# Recognition of a Lysinibacillus IS200-like protein by a minibinder

The target was a transposase IS200-like domain-containing protein from Lysinibacillus.

Target sequence: MENLNEPIQVIYYIVFVTRYKRAIFADKEATDLVKSALSNTQEKGILQINSLDIGDCYINLVCNCEPSKSPNQIVSILKRASYQAILKKMPSLNSLWARNVILRTFPISSNELDDFLMTIKRRG

Starting minibinder: SKREKNYEKLLDRILNFDLDKLEKKADKYLEKEKKAGKLKDGYIYYDIGENILKKLKKSGKKGKKIEKIAERIAKKYGISPSKVIETFIHVAFQ

Every structure and effect on binding described here came from computation, not from measurement.

## The binder's central loop and flanking helices

The first round combined E33→R in the binder's second helix with Y43→L in its central loop, and the variant was predicted to bind worse than the starting design. E33 had hydrogen-bonded to target N72, while Y43 had rested against target R99 and N100. The variant could not be placed reliably, so neither the charge reversal nor the loss of the ring could be singled out.

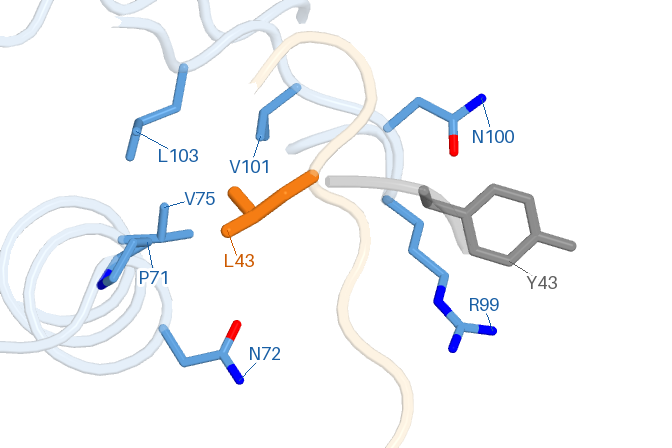
Y43→L, overlaid on the earlier design's pose near target R99, N100 and V101, with the old side chain gray, the new one orange and target residues blue. The close-ups each come from a single predicted structure, whose polar contacts are dashed; the text follows the consensus of the predictions, so the two can differ.

Round 2 tested N6→Q in the first helix, which was predicted to be neutral. The longer amide made the same hydrogen bond to the backbone of target Q9, although binder E86 lost its packing against target P71. The starting design remained the baseline.

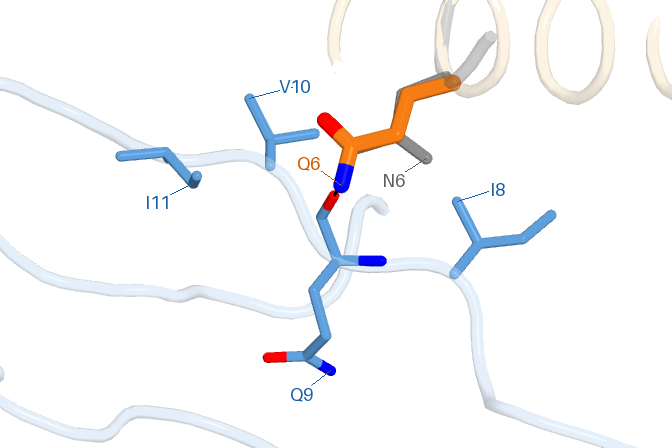
N6→Q beside target I8, Q9, V10 and I11.

In round 3, N6→Q was paired with I89→L in the fifth helix, and the design ranked lower. I89 had only grazed target P67, and the variant gave no dependable pose. Since N6→Q alone had been tolerated, suspicion fell on the leucine, whose different branching may have disturbed the binder's own packing.

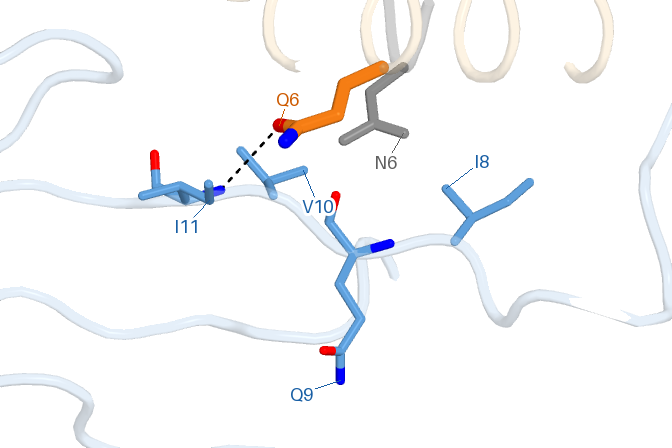
N6→Q near target residues I8 to I11.

Round 4 joined N6→Q to K83→Q, also in the fifth helix. This pair was predicted to bind better and became the baseline. The earlier neutral result for N6→Q pointed to K83→Q, but the contacts offered no explanation. Q6 now only brushed target Q9, Q83 gave up the lysine's faint contact with target N72, and binder H90 lost a hydrogen bond to the backbone of target S70.

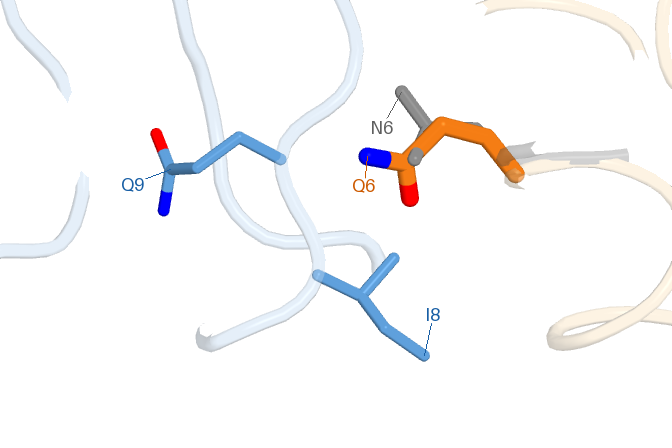
N6→Q next to target I8 and Q9.

## The third helix and the region around target T105

Q6→E and D47→A, made together in round 5, were predicted to be severely damaging. D47, in the binder's third helix, had lain against target R104, T105 and F106, hydrogen-bonding to both the side chain and backbone of T105. Alanine could not supply those bonds, although the new charge at position 6 may also have mattered. No credible complex emerged.

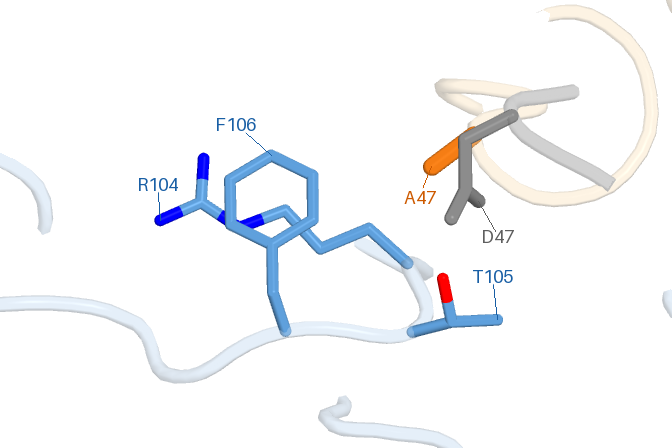
D47→A beside target R104, T105 and F106.

Round 6 made D47→L alone, and it ranked far below the baseline, again without a trustworthy pose. Leucine is branched much like aspartate but has no oxygen atoms to accept hydrogen bonds. Filling the space beside target T105 was apparently no replacement for pairing with its polar groups.

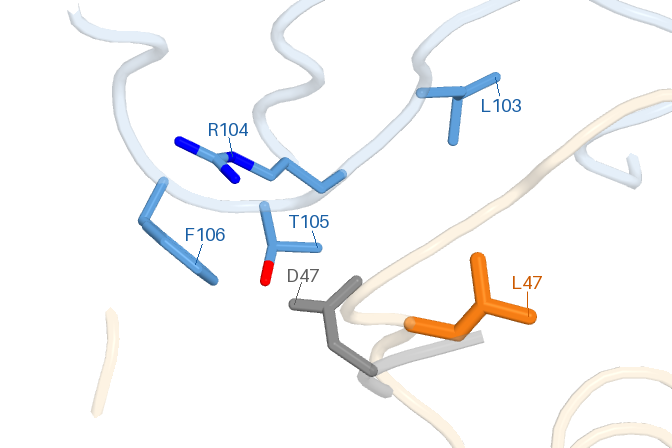
D47→L near target L103, R104, T105 and F106.

In round 7, I44→A in the central loop and I48→V in the third helix were predicted to be deleterious. A44 no longer reached target V101, and V48 kept contact with target T105 but fell short of V10 and Y12. Binder Y45 also lost its backbone hydrogen bond to target L103. Trimming both side chains probably loosened the nonpolar fit, though their separate costs were unknown.

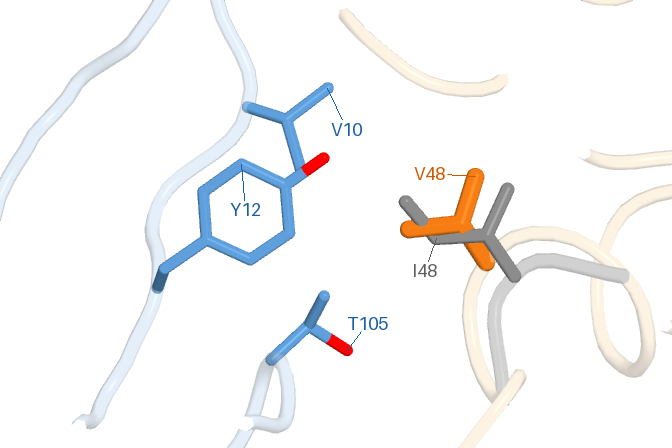
I48→V facing target V10, Y12 and T105.

## Polar contacts around target S70, N72 and T105

Round 8 introduced Y29→L in the second helix and K55→R in the third. The pair was predicted to be advantageous and was carried forward. L29 gave up the tyrosine's hydrogen bond to target S70 and only skimmed target Q73, while position 55 had no lasting target contact with either side chain. In the first helix, binder K9 gained contacts with target L4 and E6, binder R3 traded the side chain of target T105 for its backbone, and binder Y7 lost its bond to T105. These mixed shifts identified no clear cause, but the tyrosine's hydrogen bond was evidently dispensable.

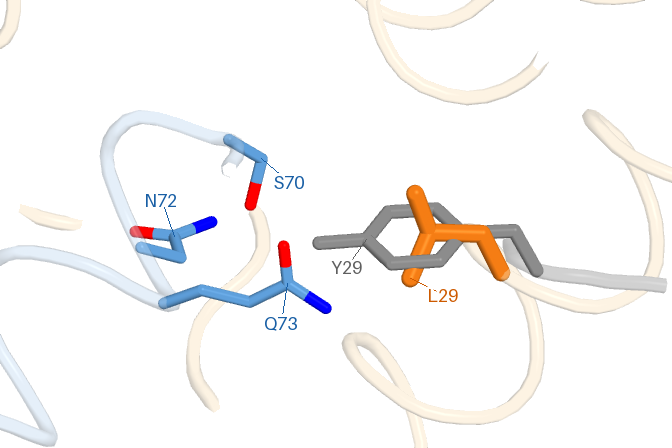
Y29→L near target S70, N72 and Q73.

With the loop substitutions K38→A and D41→Q, round 9 ranked lower. A38 preserved the hydrogen bond to target N72, as expected for a bond made through the backbone. Q41 lay against target V75 in place of the aspartate's salt bridge to target R99. Binder H90 also exchanged its bonds to the backbone of target P67 and K69 for one to S68. The lost charge pair or this rearrangement could have been responsible, and neither substitution was tested alone.

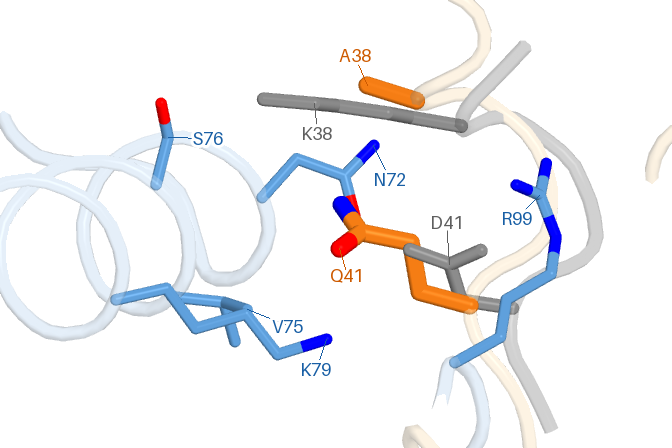
K38→A and D41→Q among target N72, V75, S76, K79 and R99.

D47→S, in round 10, was predicted to bind far worse, and its position on the target was uncertain. Serine can form hydrogen bonds, but it is shorter than aspartate and uncharged. Together with the leucine result, this suggested that the site at target T105 needed the reach and accepting strength of a carboxylate.

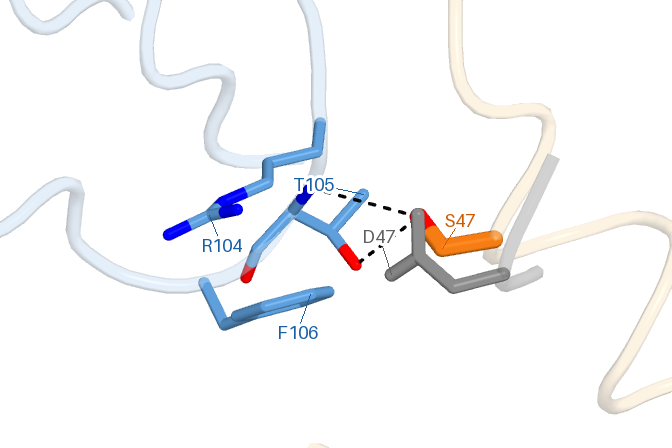
D47→S beside target R104, T105 and F106.

## The surface around target P71

Round 11 changed a single residue in the fifth helix, E86→Q. It was predicted to be strongly beneficial and gave a new baseline. The contacts changed little: the glutamate had lightly touched target P71, and the glutamine lightly touched both P71 and Y12, while binder K9 lost its contacts with target L4 and E6. One plausible reading was that a neutral amide of the same length cost less to strip of water beside these largely nonpolar residues.

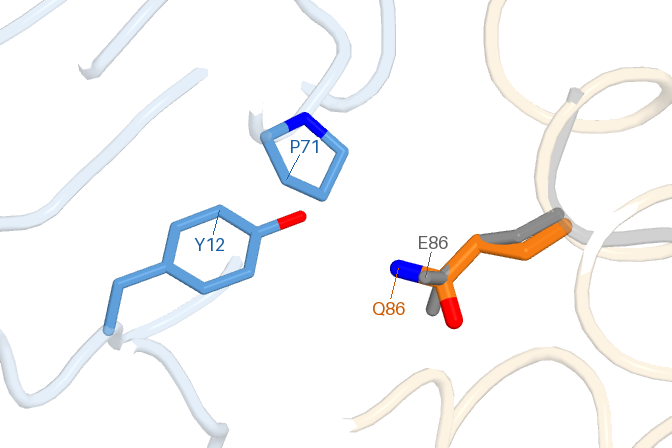
E86→Q near target Y12 and P71.

The central loop received Y43→P and I44→F in round 12, and the result ranked far lower. In the baseline, Y43 contacted target N100, I102 and F116 and formed a backbone hydrogen bond with target L103. Proline, which lacks an amide hydrogen and restricts the backbone, retained only the N100 contact. F44 kept the isoleucine's contacts with target P71, V101 and L103 and added N72 and V75, but binder Y46 lost touch with P71. Either the proline or crowding by the new ring could have spoiled the fit.

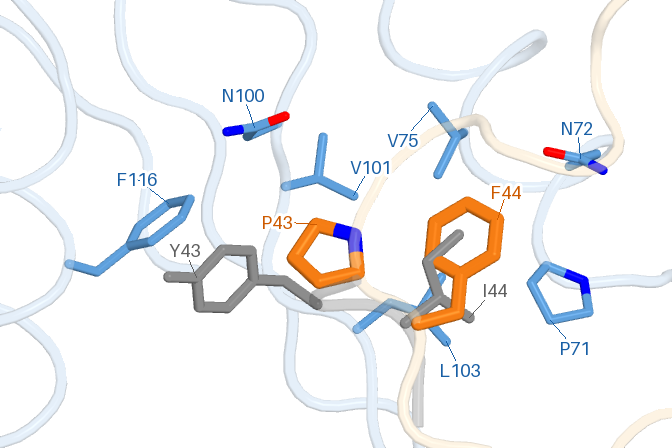
Y43→P and I44→F among target P71, N72, V75, N100, V101, L103 and F116.

Round 13 combined E33→Q with Q86→S and was predicted to bind much worse. E33 had hydrogen-bonded to target S70 and N72, whereas Q33 merely brushed them. S86 stayed marginally in contact with target P71 but no longer reached Y12, and binder G37 lost its backbone bond to target R99. The acid-to-amide exchange that had helped at position 86 here removed hydrogen bonds, although the shortening of Q86 might have contributed to the decline as well.

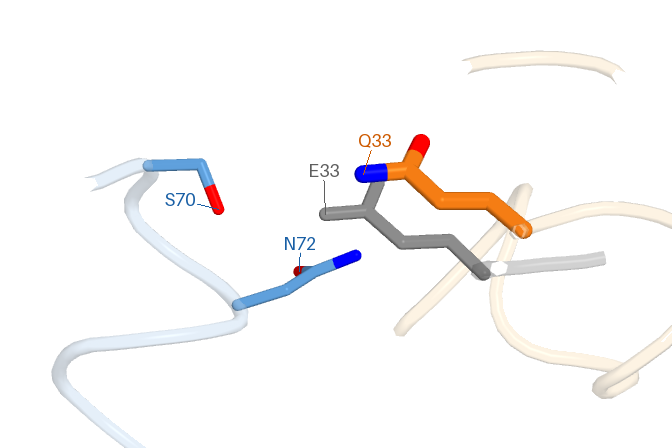
E33→Q facing target S70 and N72.

## Nonpolar side chains across the interface

In round 14, L10→I and I44→L were predicted to be highly deleterious. Binder L10 had sat against target I8 and P67, and binder I44 against target P71, V101 and L103. The variant had no reliable binding mode. Both substitutions preserved size and hydrophobicity, which suggested that branching mattered at one or both positions.

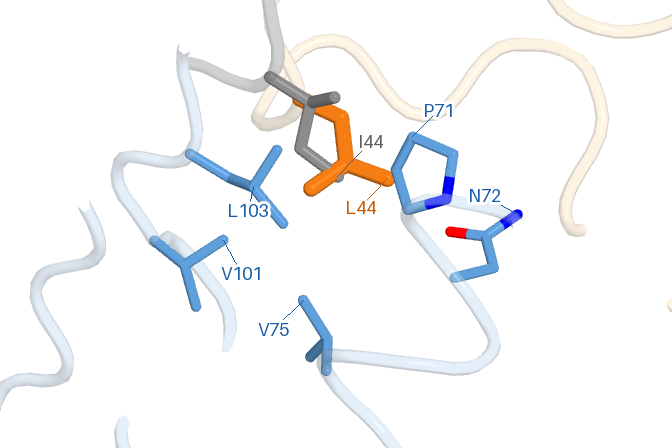
I44→L near target P71, N72, V75, V101 and L103.

Y45→F, the sole substitution of round 15, was predicted to be tolerated, with no gain, and was not kept. Phenylalanine preserved the backbone hydrogen bond to target L103 and the packing against target R104, losing the contact with F106. The tyrosine hydroxyl therefore seemed to add little.

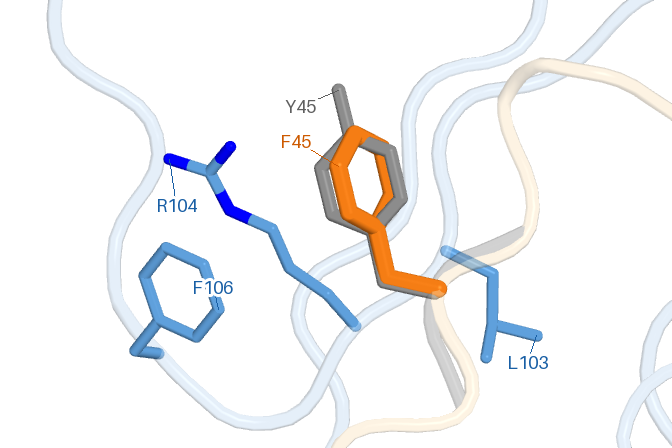
Y45→F beside target L103, R104 and F106.

Round 16 paired L29→F with I89→L, and the variant ranked below the baseline. F29 pressed more fully against target S70 and Q73, and binder I48 regained contact with target Y12, while L89 stayed as marginal to target P67 as the isoleucine had been. The added contacts did not explain the decline. I89→L had now appeared in two lower-ranking variants, but the ring at position 29 could not be excluded as a cause.

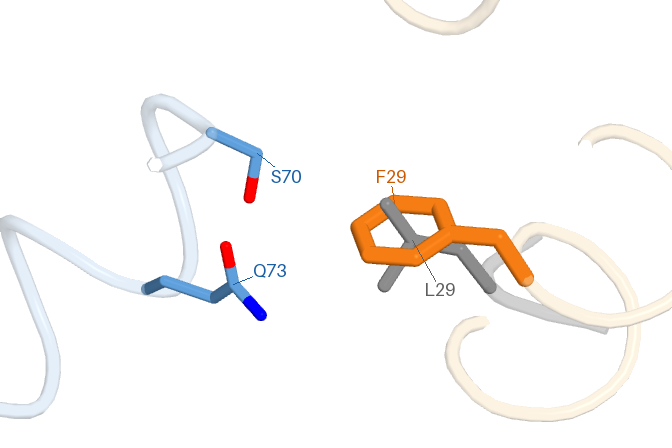
L29→F next to target S70 and Q73.

## The complex as a whole

The best design was that of round 11, carrying N6→Q, Y29→L, K55→R, K83→Q and E86→Q. It was predicted to bind far better than the starting design, with a confidently modelled interface.

Final minibinder: SKREKQYEKLLDRILNFDLDKLEKKADKLLEKEKKAGKLKDGYIYYDIGENILKRLKKSGKKGKKIEKIAERIAKKYGISPSQVIQTFIHVAFQ

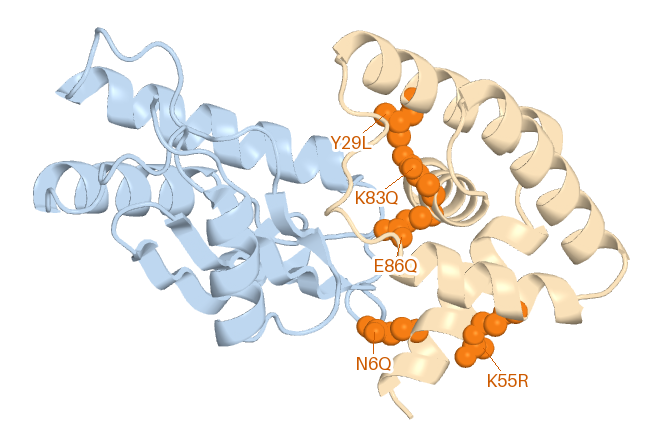
The final complex, with the target pale blue, the binder pale orange and side chains that differ from the start shown as orange spheres.

The predictions favored a binder whose central loop paired with target L103 through the backbone at positions 43 and 45. They supported aromatic rings at both positions, with the hydroxyl optional at 45, and aspartate at 47 to bond with target T105. An uncharged glutamine was clearly preferred to glutamate at position 86, beside target Y12 and P71.

With less certainty, because these positions changed only in pairs, they favored glutamate at binder position 33 for target S70 and N72, and the original nonpolar shapes of binder L10, I44, I48 and I89. Binder H90, bonded to the backbone of target P67 and K69, and F93, against target I8, P67 and S68, also carried the modelled interface but were never varied.

The predictions argued most directly against replacing D47. They also cautioned against proline in the backbone-paired loop, trimming the isoleucines, and treating leucine and isoleucine as interchangeable.